# Reshaping an antibody interface with YuaI

The starting design is an antibody Fv modelled against YuaI, a putative N-acetyltransferase from Streptomyces, with the heavy chain making most of the contacts.

Target: MEDAERRRAHLAQADGSVVNLVAEDTGGEVVGWACHGPYRDGELRTCDAELYAICVHPGHVGRGAGQALLAESVVRCAAAGHSRLLLWVLKENGRARRFYERAGFQADGAEEPFEVDGAVIPEVRYARALPR

Starting Fv: VH: EVQLVESGGGLVQPGGSLRLSCAASGFTSFRLLINWVRQAPGKGLEWVSWINPGVGFGYYADSVKGRFTISRDNAKNSLSLQMNSLRDEDTAVYYCARGLFAGMLIIMLVWGQGTTVTVSS VL: DIQMTQSPSSVSASVGDRVTITCRASQGDDDDLAWYQQKPGKAPKFLIYATSVRLSGVPSRFSGSGSGTDFTLTISSLQPEDFATYYCLQNEDGSLTFGGGTKVEIK

A model of the two together, with the target as the first chain:
Amino acid sequence: MEDAERRRAHLAQADGSVVNLVAEDTGGEVVGWACHGPYRDGELRTCDAELYAICVHPGHVGRGAGQALLAESVVRCAAAGHSRLLLWVLKENGRARRFYERAGFQADGAEEPFEVDGAVIPEVRYARALPR
Amino acid sequence: EVQLVESGGGLVQPGGSLRLSCAASGFTSFRLLINWVRQAPGKGLEWVSWINPGVGFGYYADSVKGRFTISRDNAKNSLSLQMNSLRDEDTAVYYCARGLFAGMLIIMLVWGQGTTVTVSS
Amino acid sequence: DIQMTQSPSSVSASVGDRVTITCRASQGDDDDLAWYQQKPGKAPKFLIYATSVRLSGVPSRFSGSGSGTDFTLTISSLQPEDFATYYCLQNEDGSLTFGGGTKVEIK
Repeated sequence: MEDAERRRAHLAQADGSVVNLVAEDTGGEVVGWACHGPYRDGELRTCDAELYAICVHPGHVGRGAGQALLAESVVRCAAAGHSRLLLWVLKENGRARRFYERAGFQADGAEEPFEVDGAVIPEVRYARALPR
Repeated sequence: EVQLVESGGGLVQPGGSLRLSCAASGFTSFRLLINWVRQAPGKGLEWVSWINPGVGFGYYADSVKGRFTISRDNAKNSLSLQMNSLRDEDTAVYYCARGLFAGMLIIMLVWGQGTTVTVSS
Repeated sequence: DIQMTQSPSSVSASVGDRVTITCRASQGDDDDLAWYQQKPGKAPKFLIYATSVRLSGVPSRFSGSGSGTDFTLTISSLQPEDFATYYCLQNEDGSLTFGGGTKVEIK
């Protein structure tokens, strides 16, 4: 699978603890992006990490770029000493929820409104325990 | 408040080019897409293209692939649709629409007023 | 690559009638269908996402349902302000496809 080569994509070091990952195809073109760091509830001293974003170019969905980005985030968050990786996903976005569930995440019961462009759209939190 | 304003429409001959612009705030957010959707006179809606301006990903309908390019404009807080090799069937009102991008769910919440492109000899 | 067959292309109905609009995708993901309303001379407005979830402020007489490739928008009691053209929208891996539209005319 080409995803092993994509893991060579680089960190952008913005504030020391926030990590940006890119996935590249065999031609070196960026086809996906992920961003993770400390859980962002204002408690920077928690043991939790958060996946802030994951995006895959539509022409590369189902080719493992999303799985590779998520796996790399998990590895890096575990290496940084975090005990869990958390994320927020739209409550009604079944496709994204299934993607995270297949990757070992589970809804943990938290729900918050996401306000965007005058709309309020509920999000649910997912969590995965990280290897020690 | 969020408003989208399209510009750059006009009359052009077949084979010509036009550049449309969409002015909106928040283009650096990875959670928002800008879409172009067109509507030919008396016809239905047709999606043309979108871009995630935060990460630079874009995608195109087959009918325009290779002829149209969506990109960030040098002007702040604007995106452009470069339309080359225009054909009669490209005649339409072109809307930009901003919407939530969340794990492949695309919700177009805010639409502009549209700009008219007429391709005619 | 998705083909969206929306039916009927038009319907004439009276205030208070139940109106049903269908979309059939040639293939697809049953979580992702949206419905839009467009009044003459105006840009479209968003109604429903994820097949059945109304945006806040959309009247409860609008409901969406369906799964797989078959989807329905129902207006349970048509009002004069519901005169419009309705479009379904499917998202397959970032490629967006509108249905052909259904014009709802008040008789």

Binder residues carry H: or L: for the heavy or light chain, target residues have no prefix, and numbering is sequential along each chain. CDR-H3 reaches C55, L90, N93 and the stretch from F114 to A119, while CDR-H2 covers V30, W33, H57 and P58. Salt bridges join H:R31 to E123, H:R98 to D117, and light-chain aspartates to R95 and R98. All structures and binding effects here come from prediction, not from laboratory measurement.

## H:G103L

When you put H:G103L into the binder, predicted affinity rises. The CDR-H3 glycine only grazes N93. Leucine packs against strand residue I54 and helix residues A96 and F99, and its backbone hydrogen-bonds to N93. It likely fills a hydrophobic space that glycine leaves empty. This variant becomes the baseline, the design on which subsequent substitutions are made and judged.

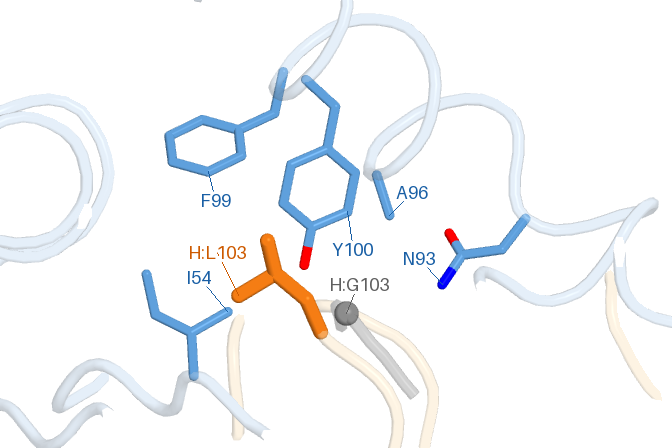
H:G103L near I54, N93, A96 and F99, with the old side chain gray, the new one orange and target residues blue. Dashes in these pictures mark polar contacts in a single prediction; a bond that most other predictions lack is treated as absent in the text.

## H:R31H, H:M104E and L:D30Q

The set H:R31H, H:M104E and L:D30Q is predicted to underperform the baseline. H:E104 gains a salt bridge to R95, but H:H31 loses the E123 bridge and F114 packing, and L:Q30 loses a bridge to R98. The trade looks unfavorable, though no single substitution can be blamed.

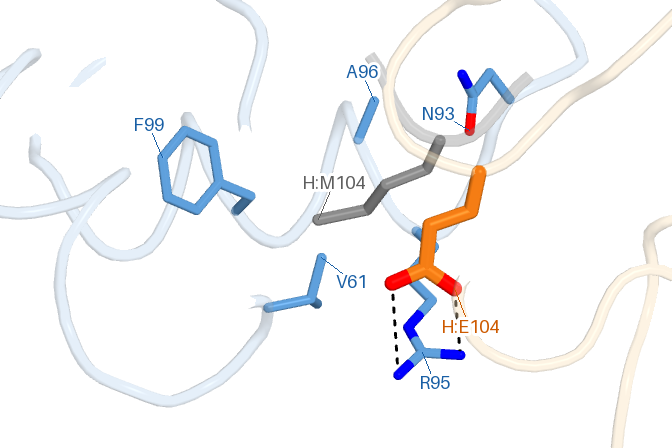
H:M104E beside V61, N93 and R95.

## H:F30G and L:L55F

Together, H:F30G and L:L55F probably impair binding, according to the model. Glycine gives up the CDR-H1 ring's packing against V18, W33, C35 and Y52, while L:F55 keeps A119 but loses I121. Reduced hydrophobic burial is a plausible cause, and neither is kept.

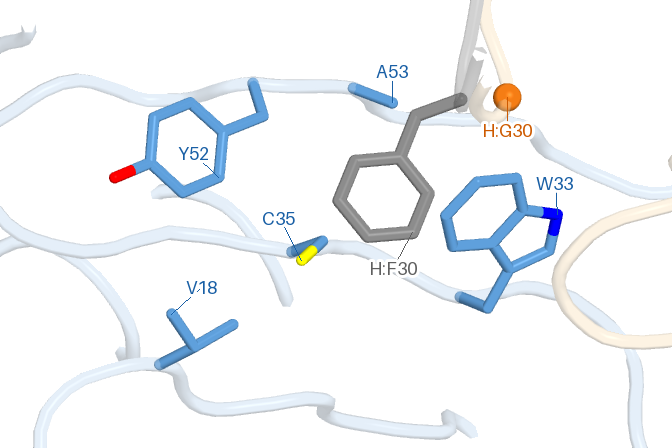
H:F30G among V18, W33, C35 and Y52.

## H:N52Y and H:A102D

With H:N52Y and H:A102D, computed engagement of the target intensifies. In CDR-H2, tyrosine rests on W33 as asparagine does. In CDR-H3, where alanine simply touches L90, aspartate also reaches V89 and hydrogen-bonds to the L90 backbone and N93. Neighboring H:L103 gains a backbone bond to I54. This polar network may anchor the loop, although the tyrosine could also contribute. Both enter the baseline.

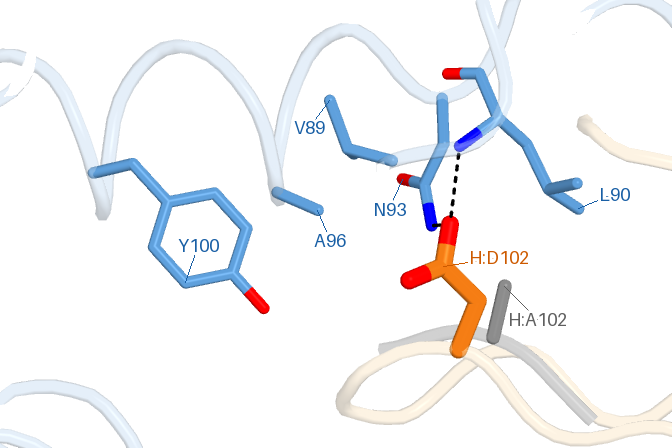
H:A102D beside V89, L90 and N93.

## H:D102S, H:L109I and L:D32E

Introduce H:D102S, H:L109I and L:D32E, and expected affinity falls. Serine keeps a hydrogen bond to N93 but loses the one to the L90 backbone. H:I109 loses V116, and L:E32 only skims N93 through R95. A thinner network around CDR-H3 could explain the decline, and the baseline stays.

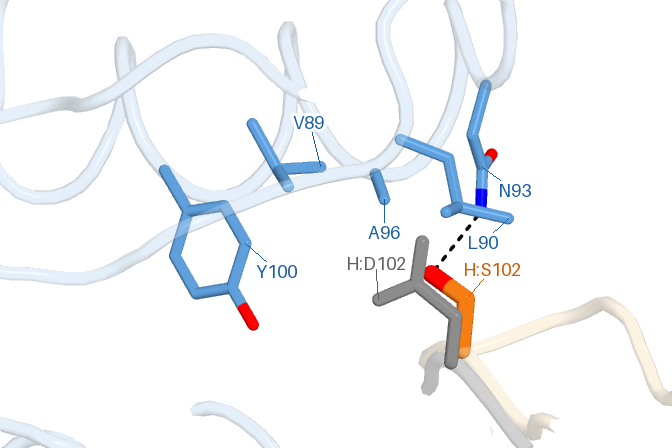
H:D102S beside V89, L90 and N93.

## H:F30L, H:V55I and H:F57Y

The combination H:F30L, H:V55I and H:F57Y outperforms the baseline in the prediction. H:L30 exchanges V18 and C35 for W33 while keeping Y52. H:I55 retains N20 and W33, and H:Y57 keeps V30 while exchanging W33 for V22. Nearby, H:W47 gains H57, H:W50 gains V56, and H:Y52 bonds to the V30 backbone, suggesting that this face settles more snugly. All three carry forward.

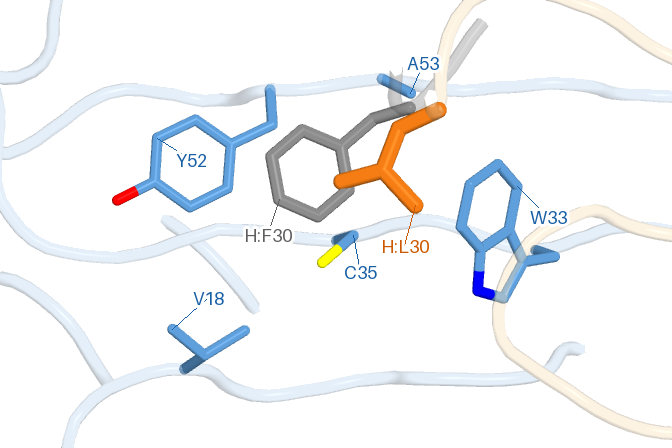
H:F30L among V18, W33, C35 and Y52.

## H:L30F and H:Y57F

The reversions H:L30F and H:Y57F probably weaken modelled binding. H:F30 returns to V18 and C35 and reaches R40 but leaves W33, while H:F57 loses V22. The recent H57 and V56 contacts also disappear. H:I55 alone thus seems insufficient for the previous gain, and the reversions are dropped.

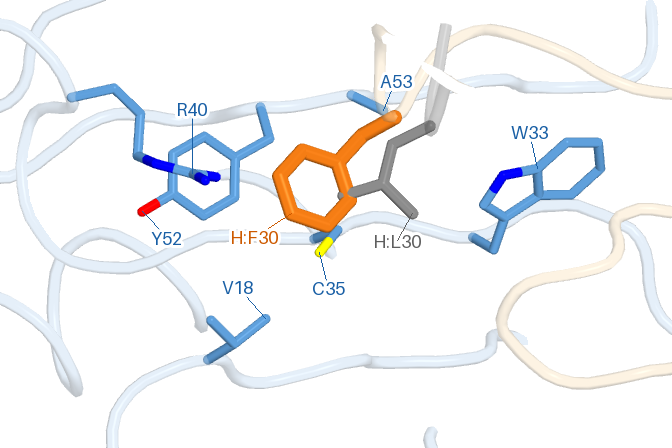
H:L30F among V18, W33, C35, R40 and Y52.

## H:Y57F and H:L100I

With H:Y57F and H:L100I, predicted engagement is essentially unchanged. H:F57 again loses V22, while H:I100 keeps F114 and trades L90 for V116 and I121. Unless these effects cancel, the tyrosine hydroxyl is dispensable, which points toward H:L30F as the previous variant's liability. The baseline stands.

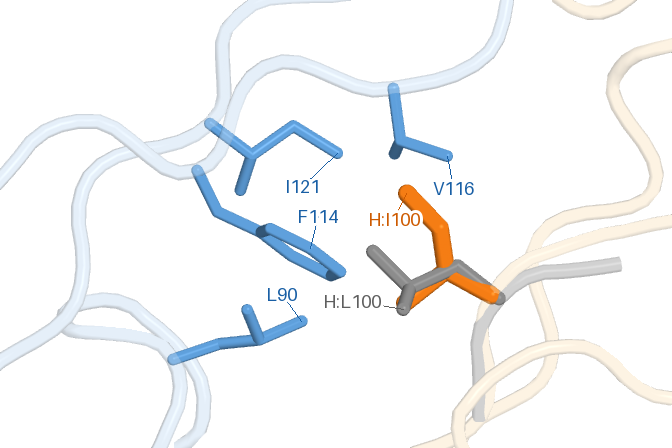
H:L100I among L90, F114, V116 and I121.

## H:G58T, L:D31N and L:E92Y

When you add H:G58T, L:D31N and L:E92Y, computed affinity drops. H:T58 loses glycine's faint touch on V30, L:N31 brushes R95, and L:Y92 brushes P58 and G59. These marginal contacts explain little, but H:L30 leaves W33 and H:W47 leaves H57, hinting at a shifted fit. None is retained.

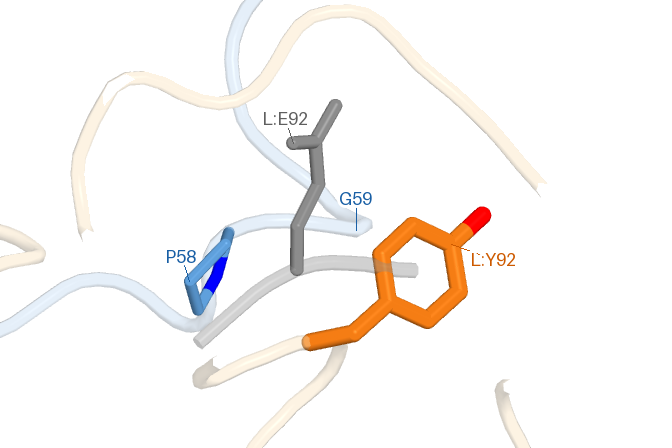
L:E92Y near P58 and G59, with the old binder laid onto the new pose.

## L:E92Y

On its own, L:E92Y roughly matches the baseline in predicted binding. The CDR-L3 glutamate only skirts P58 and R95, whereas tyrosine lies against R95. Meanwhile H:M104 loses P58, perhaps offsetting any benefit. The substitution is not adopted.

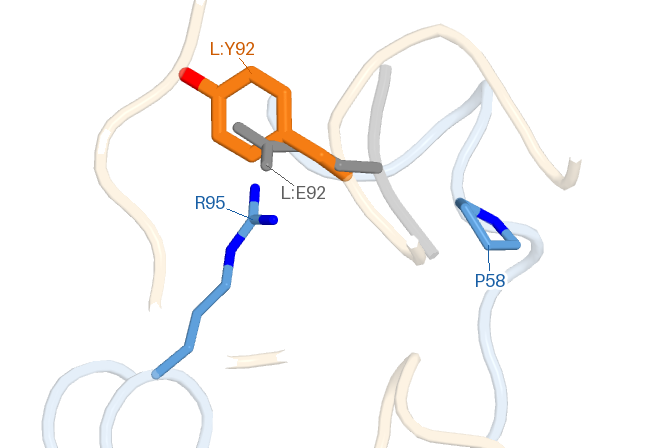
L:E92Y near P58 and R95.

## L:D31N

L:D31N alone probably makes no difference to modelled binding. Neither residue holds a steady target contact from this CDR-L1 position, and the baseline keeps aspartate. With L:D31N and L:E92Y each tolerated, suspicion for the earlier triple falls on H:G58T, though a combined effect remains possible.

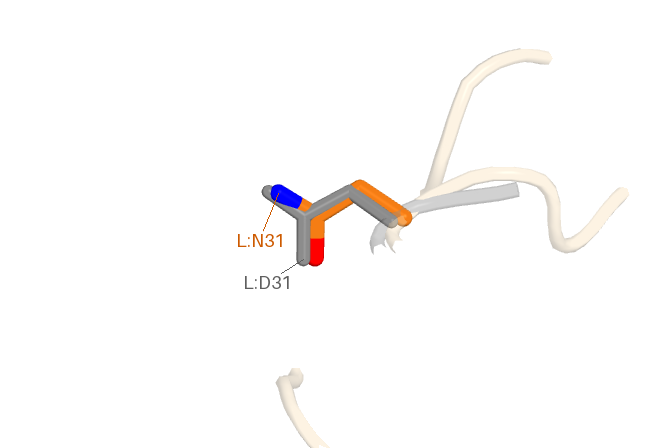
L:D31N, with no target residue close enough to draw.

## H:L100I, H:F101S and L:D30E

Expected engagement by the H:L100I, H:F101S and L:D30E variant stays about level. Isoleucine again trades L90 for V116 and I121, and L:E30 moves the salt bridge from R95 to R98. Serine surrenders the ring's packing on W33, A53, I54 and C55. H:L33 picks up C55, but the contacts do not fully explain this tolerance. The baseline is unchanged.

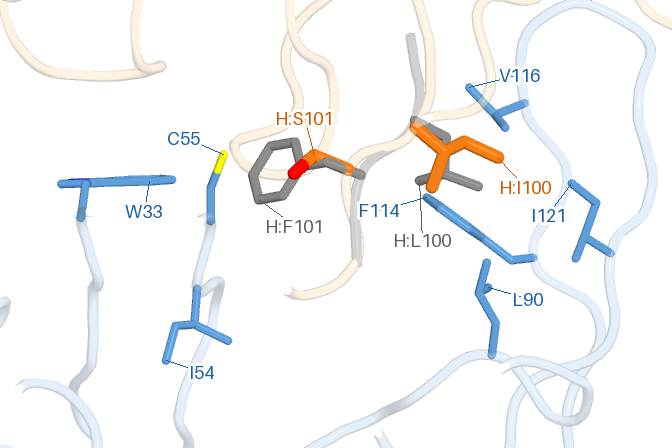
H:L100I and H:F101S with W33, I54, C55, L90, F114, V116 and I121.

## H:P53M and H:L105Q

Put in H:P53M and H:L105Q, and predicted affinity falls sharply. Methionine loses proline's contact with W33, while glutamine sits against N93 as leucine does. Contacts with F114, V116 and H57 vanish elsewhere. Losing proline's constraint on CDR-H2, making CDR-H3 more polar, or both could be responsible. Both are discarded.

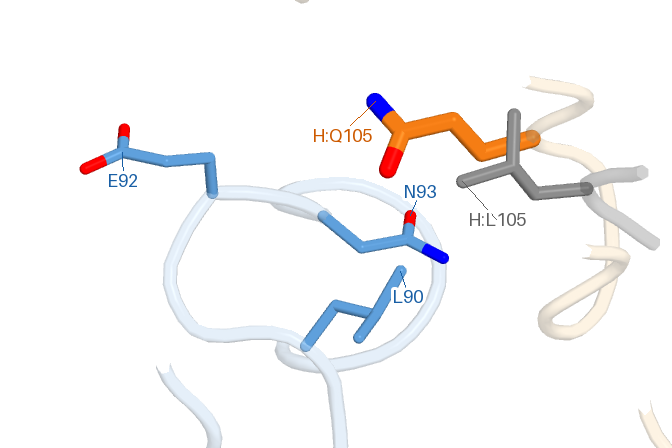
H:L105Q near L90, E92 and N93.

## H:Y52P

H:Y52P is computed to underperform the baseline. Tyrosine hydrogen-bonds to the backbone of V30, V31 and G32 and packs against V30, G32, W33 and C55. Proline keeps only W33, presumably because it lacks both the reach and the hydroxyl. A new bond from H:Y59 to G32 apparently cannot compensate, so tyrosine stays.

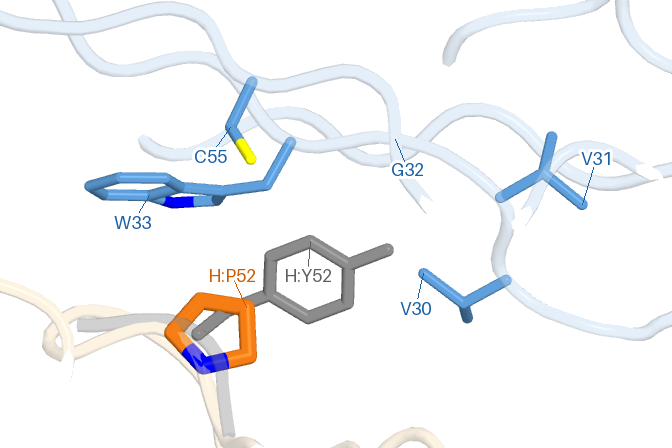
H:Y52P beside V30, V31, G32, W33 and C55.

## The resulting design

The best design carries H:F30L, H:N52Y, H:V55I, H:F57Y, H:A102D and H:G103L. It is predicted to bind far better than the start, with a confidently modelled interface.

Final Fv: VH: EVQLVESGGGLVQPGGSLRLSCAASGFTSLRLLINWVRQAPGKGLEWVSWIYPGIGYGYYADSVKGRFTISRDNAKNSLSLQMNSLRDEDTAVYYCARGLFDLMLIIMLVWGQGTTVTVSS VL: DIQMTQSPSSVSASVGDRVTITCRASQGDDDDLAWYQQKPGKAPKFLIYATSVRLSGVPSRFSGSGSGTDFTLTISSLQPEDFATYYCLQNEDGSLTFGGGTKVEIK

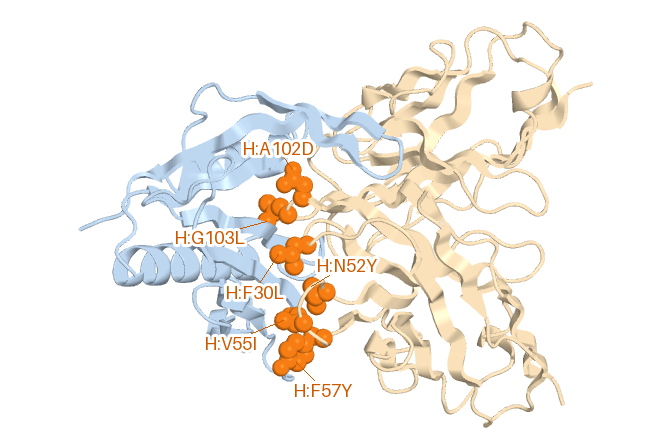
The final complex, with the target pale blue, the binder pale orange and side chains that differ from the start as orange spheres.

The predictions favor a CDR-H3 with a hydrophobic side chain at H:103 against I54, A96 and F99, and probably an aspartate at H:102 to accept hydrogen bonds from L90 and N93. Around W33, they favor tyrosine at H:52, reaching the backbone of V30 through G32, and apparently leucine over phenylalanine at H:30. Of these, only H:L103 and H:Y52 are supported by single substitutions.

There appears to be latitude at H:57, H:100, H:101, L:31 and L:92. The predictions argue against proline at H:52 and, less directly, against glycine at H:30, threonine at H:58, or giving up the salt bridges of H:R31 and L:D30. The largest predicted penalty comes from replacing H:P53 and H:L105 together, so both are best preserved.